Scientist: The target is a VOC family protein from Actinomycetota: MASFPALTHVAVTVSDLTASIEWYTRVFGAPPVLDEDEESGSYHHAVFALGGGTMFGLHAHTGAAPSGTFDERQVGLDHIAFGCTAAELEQWRSRLDELDIAHGGIKAAAYGSGLSFRDPDNIALEFFAPPG
The starting antibody Fv: VH: QVQLQQSGAELVRPGTSVKVSCKASGYDLTSYYIQWIKQRPGQGLEWIGVIAPGNGVTDYNANFKGKATLTADKSSSIVYMQLSSLTSDDSAVYFCARNGHKNNHIFAYWGQGTTLTVSS VL: DVVMTQTPLSLPVSLGDQASISCSSSQSLSSGWPKSYLHWYLQKPGQSPKLLIYKKSNRASGVPDRFSGSGSGTYFTLKISRVEAEDLGVYFCSQVHLLTTTFGGGTKLEIK

Modelled complex:
Amino acid sequence: MASFPALTHVAVTVSDLTASIEWYTRVFGAPPVLDEDEESGSYHHAVFALGGGTMFGLHAHTGAAPSGTFDERQVGLDHIAFGCTAAELEQWRSRLDELDIAHGGIKAAAYGSGLSFRDPDNIALEFFAPPG
Amino acid sequence: QVQLQQSGAELVRPGTSVKVSCKASGYDLTSYYIQWIKQRPGQGLEWIGVIAPGNGVTDYNANFKGKATLTADKSSSIVYMQLSSLTSDDSAVYFCARNGHKNNHIFAYWGQGTTLTVSS
Amino acid sequence: DVVMTQTPLSLPVSLGDQASISCSSSQSLSSGWPKSYLHWYLQKPGQSPKLLIYKKSNRASGVPDRFSGSGSGTYFTLKISRVEAEDLGVYFCSQVHLLTTTFGGGTKLEIK
């Protein structure tokens, strides 16, 4: 039996796709590899290719106006973390400052260090470095 | 305006390496892909690979893995392609190209090409 | 890997003729996830290629309306309703899937 497969992509719903594409392009350092209406017409999506073959999607659904702001305390998604080294974490802090993106600073713990920030819809994002 | 200015023609010997440059201007290098394309004399276009200079991610045509290496220097706005273990089959014109602003699946801006001649 | 095949390899025409160039793929461009995109480029002698048609049927900026693209699945066509001297050169189709690109072998449009 094969190992359980790796996570290949996540998608988040956003309120303003054009603004979110611009924001994520600046953070990811590359534009989407796909940006179009999904075939059924249920939503428009933009897909970013990340390292290691993982993809990150932005969805704008048709028909319903977006309601509310992301709140990690509601049942569902709490946050999304991107893995890096401790040295890279410092570089990412500097990069967020260059981009004028607010963040929580690097927080160290026994299990690793994290750098938390928010996308335009308040979706919780993190760079995470294991100890070392 | 967007410009991709490539380094000049190269005449090199077999077995050596060469590094071709593509200097980008008129836009933020870190928000776009740069592609590289090979064209042998009188022949078609062959995709070599892509780099996202903003994050360093690369992908290569299987035929060029181990042959081509793409790197970027964000501070100088230059992308490089290094070709190793050169043979006469590597003699070609090499283009860099950038994707379009609203459609990252097209090669909207092309460099002028760099001619590489590998001869003994 | 997707293989793109263009026909014909050479297309001799008289000025004013209609021209039609075909591009076929070894697998459907619409059946995978994410789907693939089909584009057309023109390379005039001594020049870099230039985008002509993107996403099958959309003309790039400055491209005259005598150029049209169509197709789906595995078969795509570029048409020129009235060939002018400035249209001569080599036409390439390309397939793009995520970060990877495959070009067709090219079709040379030339005067009879």
Where do they meet?

Colleague: Along the target's F28 to E39 stretch, where a loop leads into a strand that is hydrophobic at V33 and L34, then acidic. Neighbouring strands contribute H9, H45, V47 and M55. Antibody residues carry H: or L: and are numbered sequentially along each chain; unprefixed residues are the target's. All structures and binding effects here, however plausible, are computed rather than measured.

Scientist: H:N103 in CDR-H3 has no stable contact. How would you categorise H:N103->S?

Colleague: As affinity-neutral in the prediction. Serine finds no partner either. Elsewhere, H:Y33 gains a hydrogen bond to the P31 backbone, while H:H105 loses its bond to the V33 backbone.

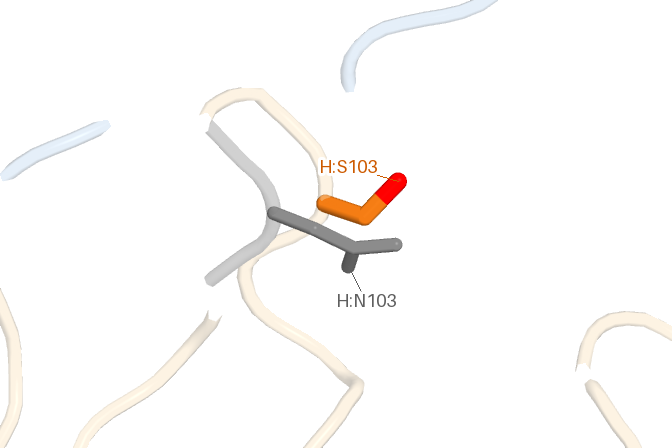
H:N103->S, with the old side chain gray and the new one orange; target residues, blue in close-ups, are too distant to appear. Here and below, any dashes link polar atoms that lie close in one sampled model; only those that persist from model to model count as bonds in the text.

Scientist: I only have budget for improvements. Does H:S31->K/L:K35->T qualify? The serine grazes T25 and P31, the lysine E36 and E39.

Colleague: It doesn't; predicted binding goes down. H:K31 forms a salt bridge with E22, but L:T35 has no lasting contact. Removing a positive charge beside glutamates may be the cost, though the mutations aren't separated.

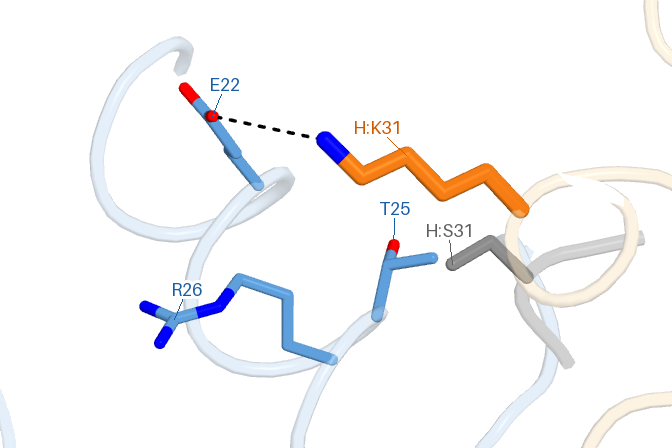
H:S31->K with target E22, T25 and R26.

Scientist: H:Y33 in CDR-H1 rests against A30, P31 and V33. Is the binder improved by H:Y33->M?

Colleague: It appears not; modelled binding worsens sharply, and no reliable pose emerges. A flat aromatic ring probably fits this proline and valine surface better than a flexible chain.

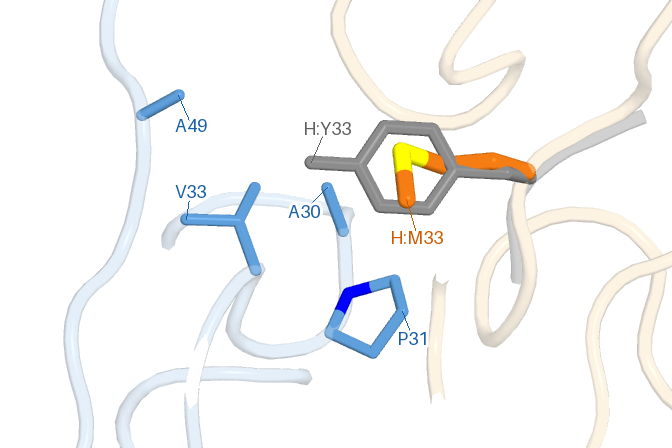
H:Y33->M with target A30, P31, V33 and A49.

Scientist: Categorise H:N104->L/L:Y37->R. The asparagine lies against P31, P32 and V33 and hydrogen-bonds to P32's backbone; the tyrosine touches and hydrogen-bonds to E36.

Colleague: Predicted affinity-neutral. H:L104 loses those contacts, while L:R37 makes a salt bridge with E36. Loss and gain may cancel, or neither may matter much.

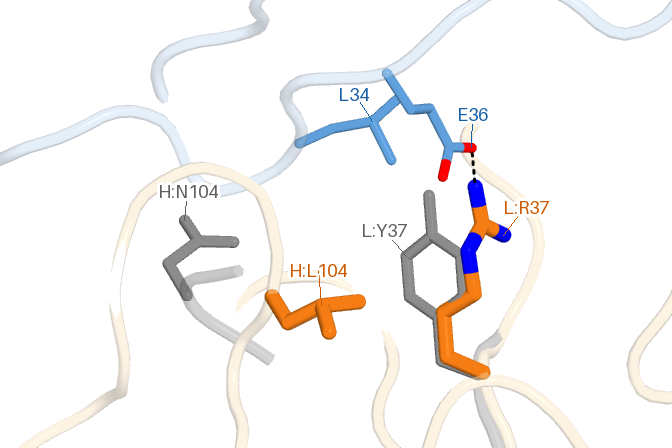
H:N104->L/L:Y37->R with target L34 and E36, the old binder overlaid on the new pose.

Scientist: L:K55 in CDR-L2 has no persistent partner. Is L:K55->M worth my budget?

Colleague: No; computed binding falls. Methionine makes no stable contact either, so local contacts don't explain it. Losing a charge near the acidic strand might.

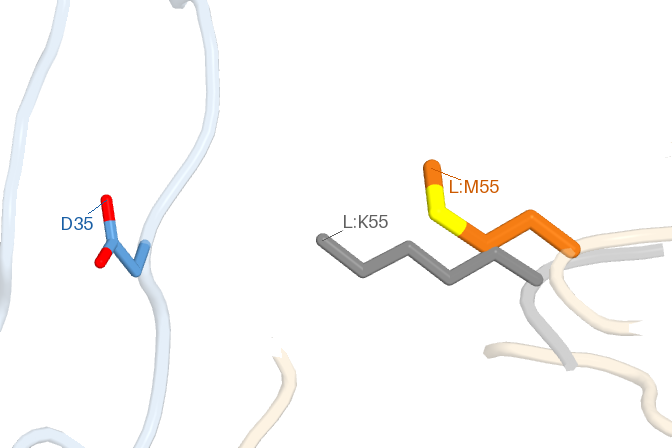
L:K55->M with target D35.

Scientist: L:L99 in CDR-L3 leans on V33. Does L:L99->V improve things?

Colleague: Apparently not; the prediction hardly changes. The shorter valine only brushes V33, suggesting some tolerance here. The parent sequence is still the starting one.

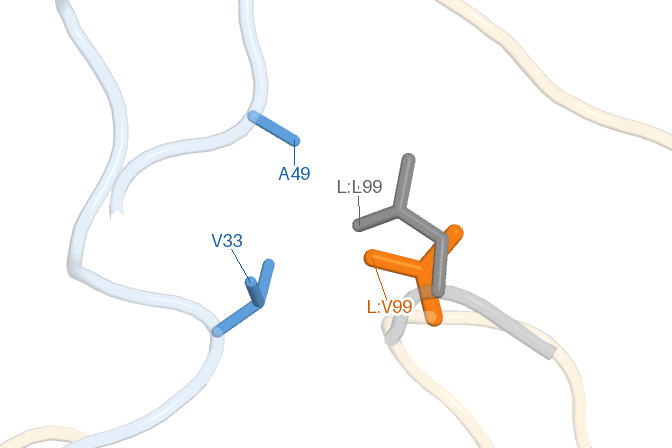
L:L99->V with target V33 and A49.

Scientist: H:N55 in CDR-H2 hydrogen-bonds to the F28 backbone. Which category fits H:N55->Q?

Colleague: Affinity-reducing, by prediction. Glutamine settles against G29 and gives up the F28 bond. Its extra methylene probably misplaces the amide.

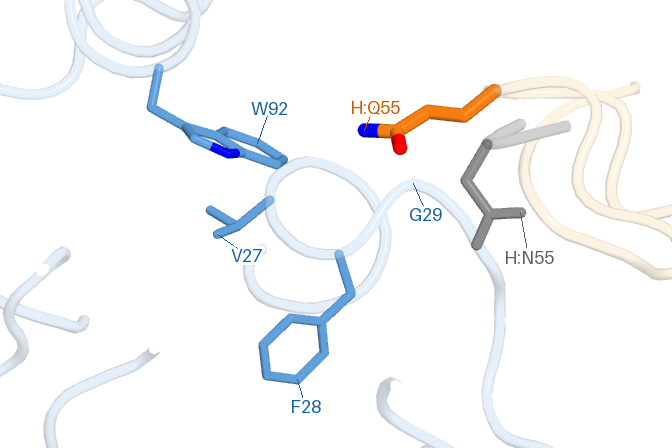
H:N55->Q with target V27, F28, G29 and W92, the old binder overlaid on the new pose.

Scientist: L:S30 in CDR-L1 has no regular contact. Does L:S30->D qualify for my budget?

Colleague: It doesn't; predicted binding is flat. Aspartate merely skims E39, perhaps too peripherally for repulsion to matter. H:N104 and H:H105 lose their bonds to the target backbone without evident cost.

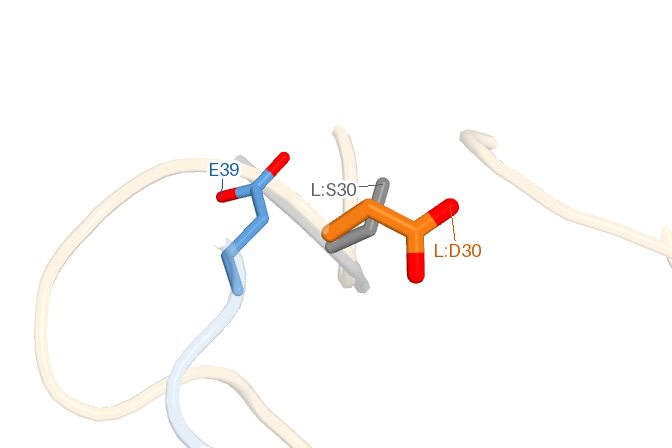
L:S30->D with target E39.

Scientist: Is the binder improved by H:N55->W/L:L99->F, replacing that F28 bond donor and the leucine on V33?

Colleague: It appears not; predicted binding is far worse, with no dependable pose. Either large ring could crowd the interface, and I can't assign the blame.

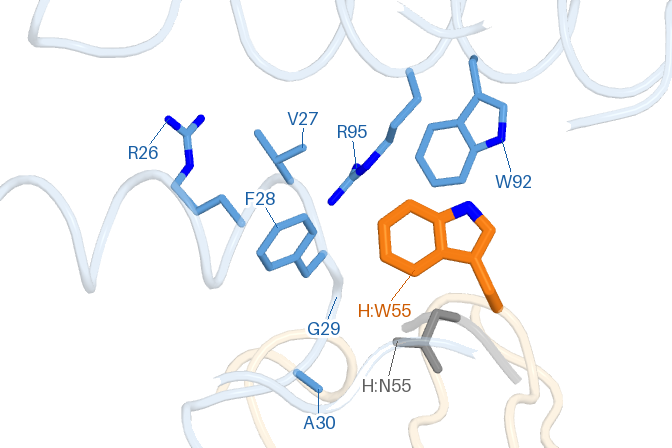
H:N55->W, laid onto the parent's pose, with target R26 through A30, W92 and R95.

Scientist: H:H105 in CDR-H3 hydrogen-bonds to the V33 backbone and touches L34. Categorise H:H105->M.

Colleague: Affinity-enhancing in the model, so this becomes the parent sequence. Methionine nestles against V33, H:N103 reaches P32, and H:Y33 and H:N55 gain bonds to the P31 and G29 backbone, though H:N104 loses its P32 bond. Hydrophobic contact likely serves better than histidine's bond, which often vanishes in other designs.

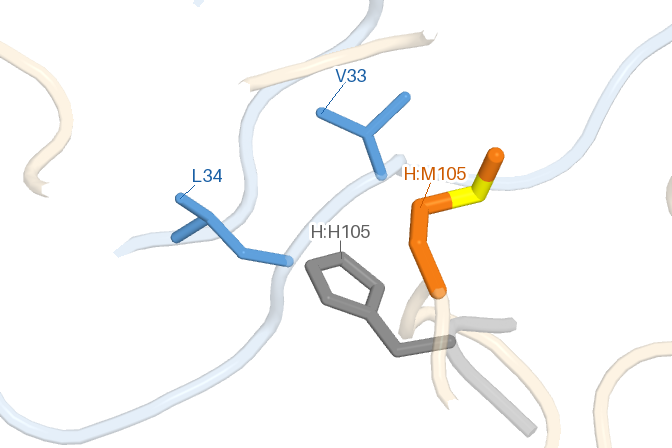
H:H105->M with target V33 and L34.

Scientist: In this parent, L:K55 forms a salt bridge with E36. Should my budget cover L:K55->S?

Colleague: No; expected binding drops. The salt bridge disappears, as do H:N103's contact with P32 and its backbone bond with D35. Serine is probably too short to support this edge of the interface.

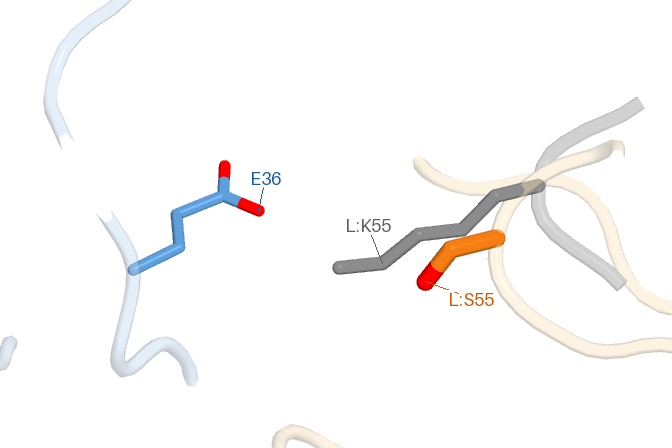
L:K55->S with target E36.

Scientist: L:Y37 in CDR-L1 still touches and hydrogen-bonds to E36. Does L:Y37->H help?

Colleague: It appears so; predicted binding improves, and the parent sequence takes it alongside H:M105. Histidine keeps the hydrogen bond with less packing. Its compact ring may suit the carboxylate, but the contacts alone don't explain the gain.

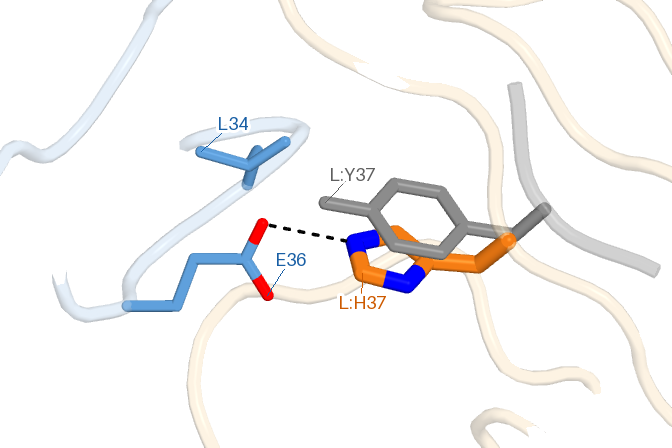
L:Y37->H with target L34 and E36.

Scientist: H:T30 in CDR-H1 grazes G29 and A30. How do you class H:T30->K?

Colleague: Affinity-neutral, as computed. Lysine only skims those residues and P31, an uncharged stretch offering no salt bridge.

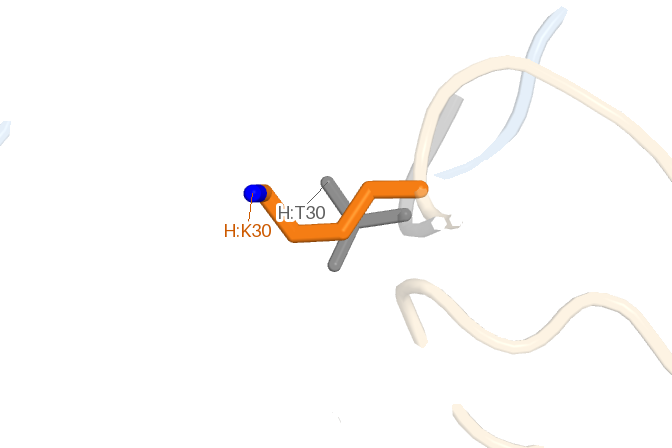
H:T30->K, with no target residue near enough to draw.

Scientist: H:Y33 covers P31 and V33. H:N103 now touches P32 and D35, hydrogen-bonding to D35 and the L34 backbone. Does H:Y33->G/H:N103->S merit my budget?

Colleague: It doesn't; predicted binding falls steeply, leaving no trustworthy pose. Losing the ring is a likely cause, given the methionine design. But serine's earlier neutrality comes from a parent where H:N103 is unengaged, so both may contribute.

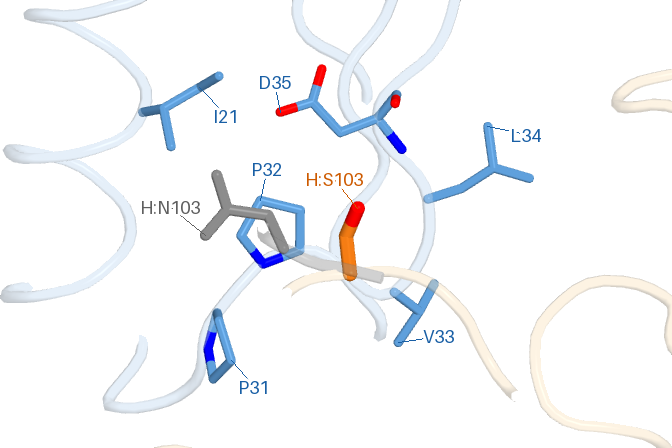
H:N103->S with target I21 and P31 through D35.

Scientist: Is the binder improved by L:K55->Y, replacing the lysine paired with E36?

Colleague: It appears not; little changes in the prediction. Tyrosine only brushes E36, while L:L98 picks up contact with V33. So charge isn't indispensable here. A long side chain with a polar tip may suffice, which neither methionine nor serine offers, although the parents differ.

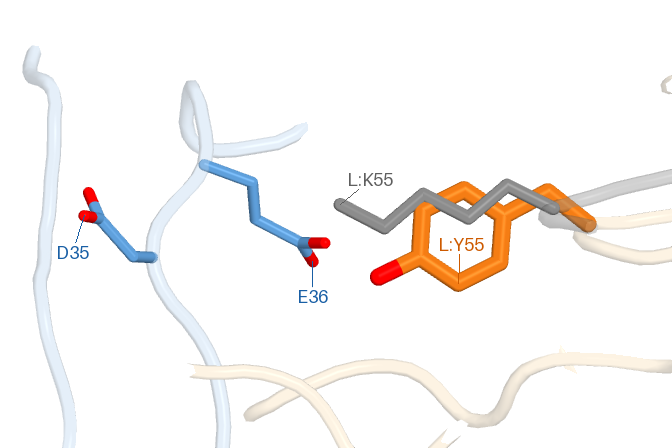
L:K55->Y with target D35 and E36.

Scientist: In CDR-L1, L:S30 grazes E39 and L:P34 sits against target L34 and V47. Categorise L:S30->N/L:P34->V.

Colleague: Strongly affinity-enhancing, by prediction, and both are kept. L:N30 still only skims E39, while L:V34 meets target L34 and H45. Elsewhere, H:V57 reaches L50, L:H37 presses against E36 and L:L98 contacts V33. Replacing proline may let the loop settle better, but neither mutation is tested alone.

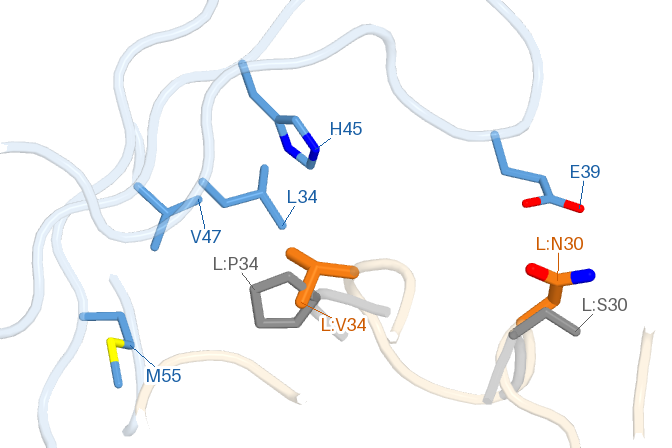
L:S30->N/L:P34->V with target L34, E39, H45, V47 and M55.

Scientist: Which design is best overall?

Colleague: That one, combining H:H105->M/L:S30->N/L:P34->V/L:Y37->H. It has a confidently modelled interface and is predicted to bind far better than the start: VH: QVQLQQSGAELVRPGTSVKVSCKASGYDLTSYYIQWIKQRPGQGLEWIGVIAPGNGVTDYNANFKGKATLTADKSSSIVYMQLSSLTSDDSAVYFCARNGHKNNMIFAYWGQGTTLTVSS VL: DVVMTQTPLSLPVSLGDQASISCSSSQSLNSGWVKSHLHWYLQKPGQSPKLLIYKKSNRASGVPDRFSGSGSGTYFTLKISRVEAEDLGVYFCSQVHLLTTTFGGGTKLEIK

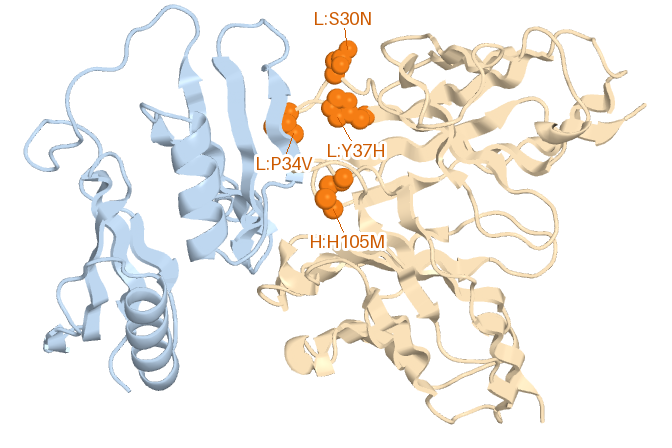
The final complex, target pale blue and binder pale orange, with side chains changed from the start as orange spheres.

Scientist: What does this target want from a binder?

Colleague: The predictions favor hydrophobic cover around V33: the H:Y33 ring, which also spans P31, plus H:M105, L:L98 and L:L99. Beside them, L:W33 lies over H9, V47 and M55, with L:V34 against L34 and H45.

Exposed backbone suits short polar residues, with H:N55 bonding to F28 and H:N103 to L34 and D35. Acidic E36 suits polar or positive partners: L:H37, L:K55 and L:K35.

The predictions argue against removing the H:Y33 ring, lengthening H:N55, or putting serine or methionine at L:K55. Be wary of paired aromatics at H:N55 and L:L99. Extra charge at the rim brings no predicted gain, even in the design that adds a salt bridge to E22.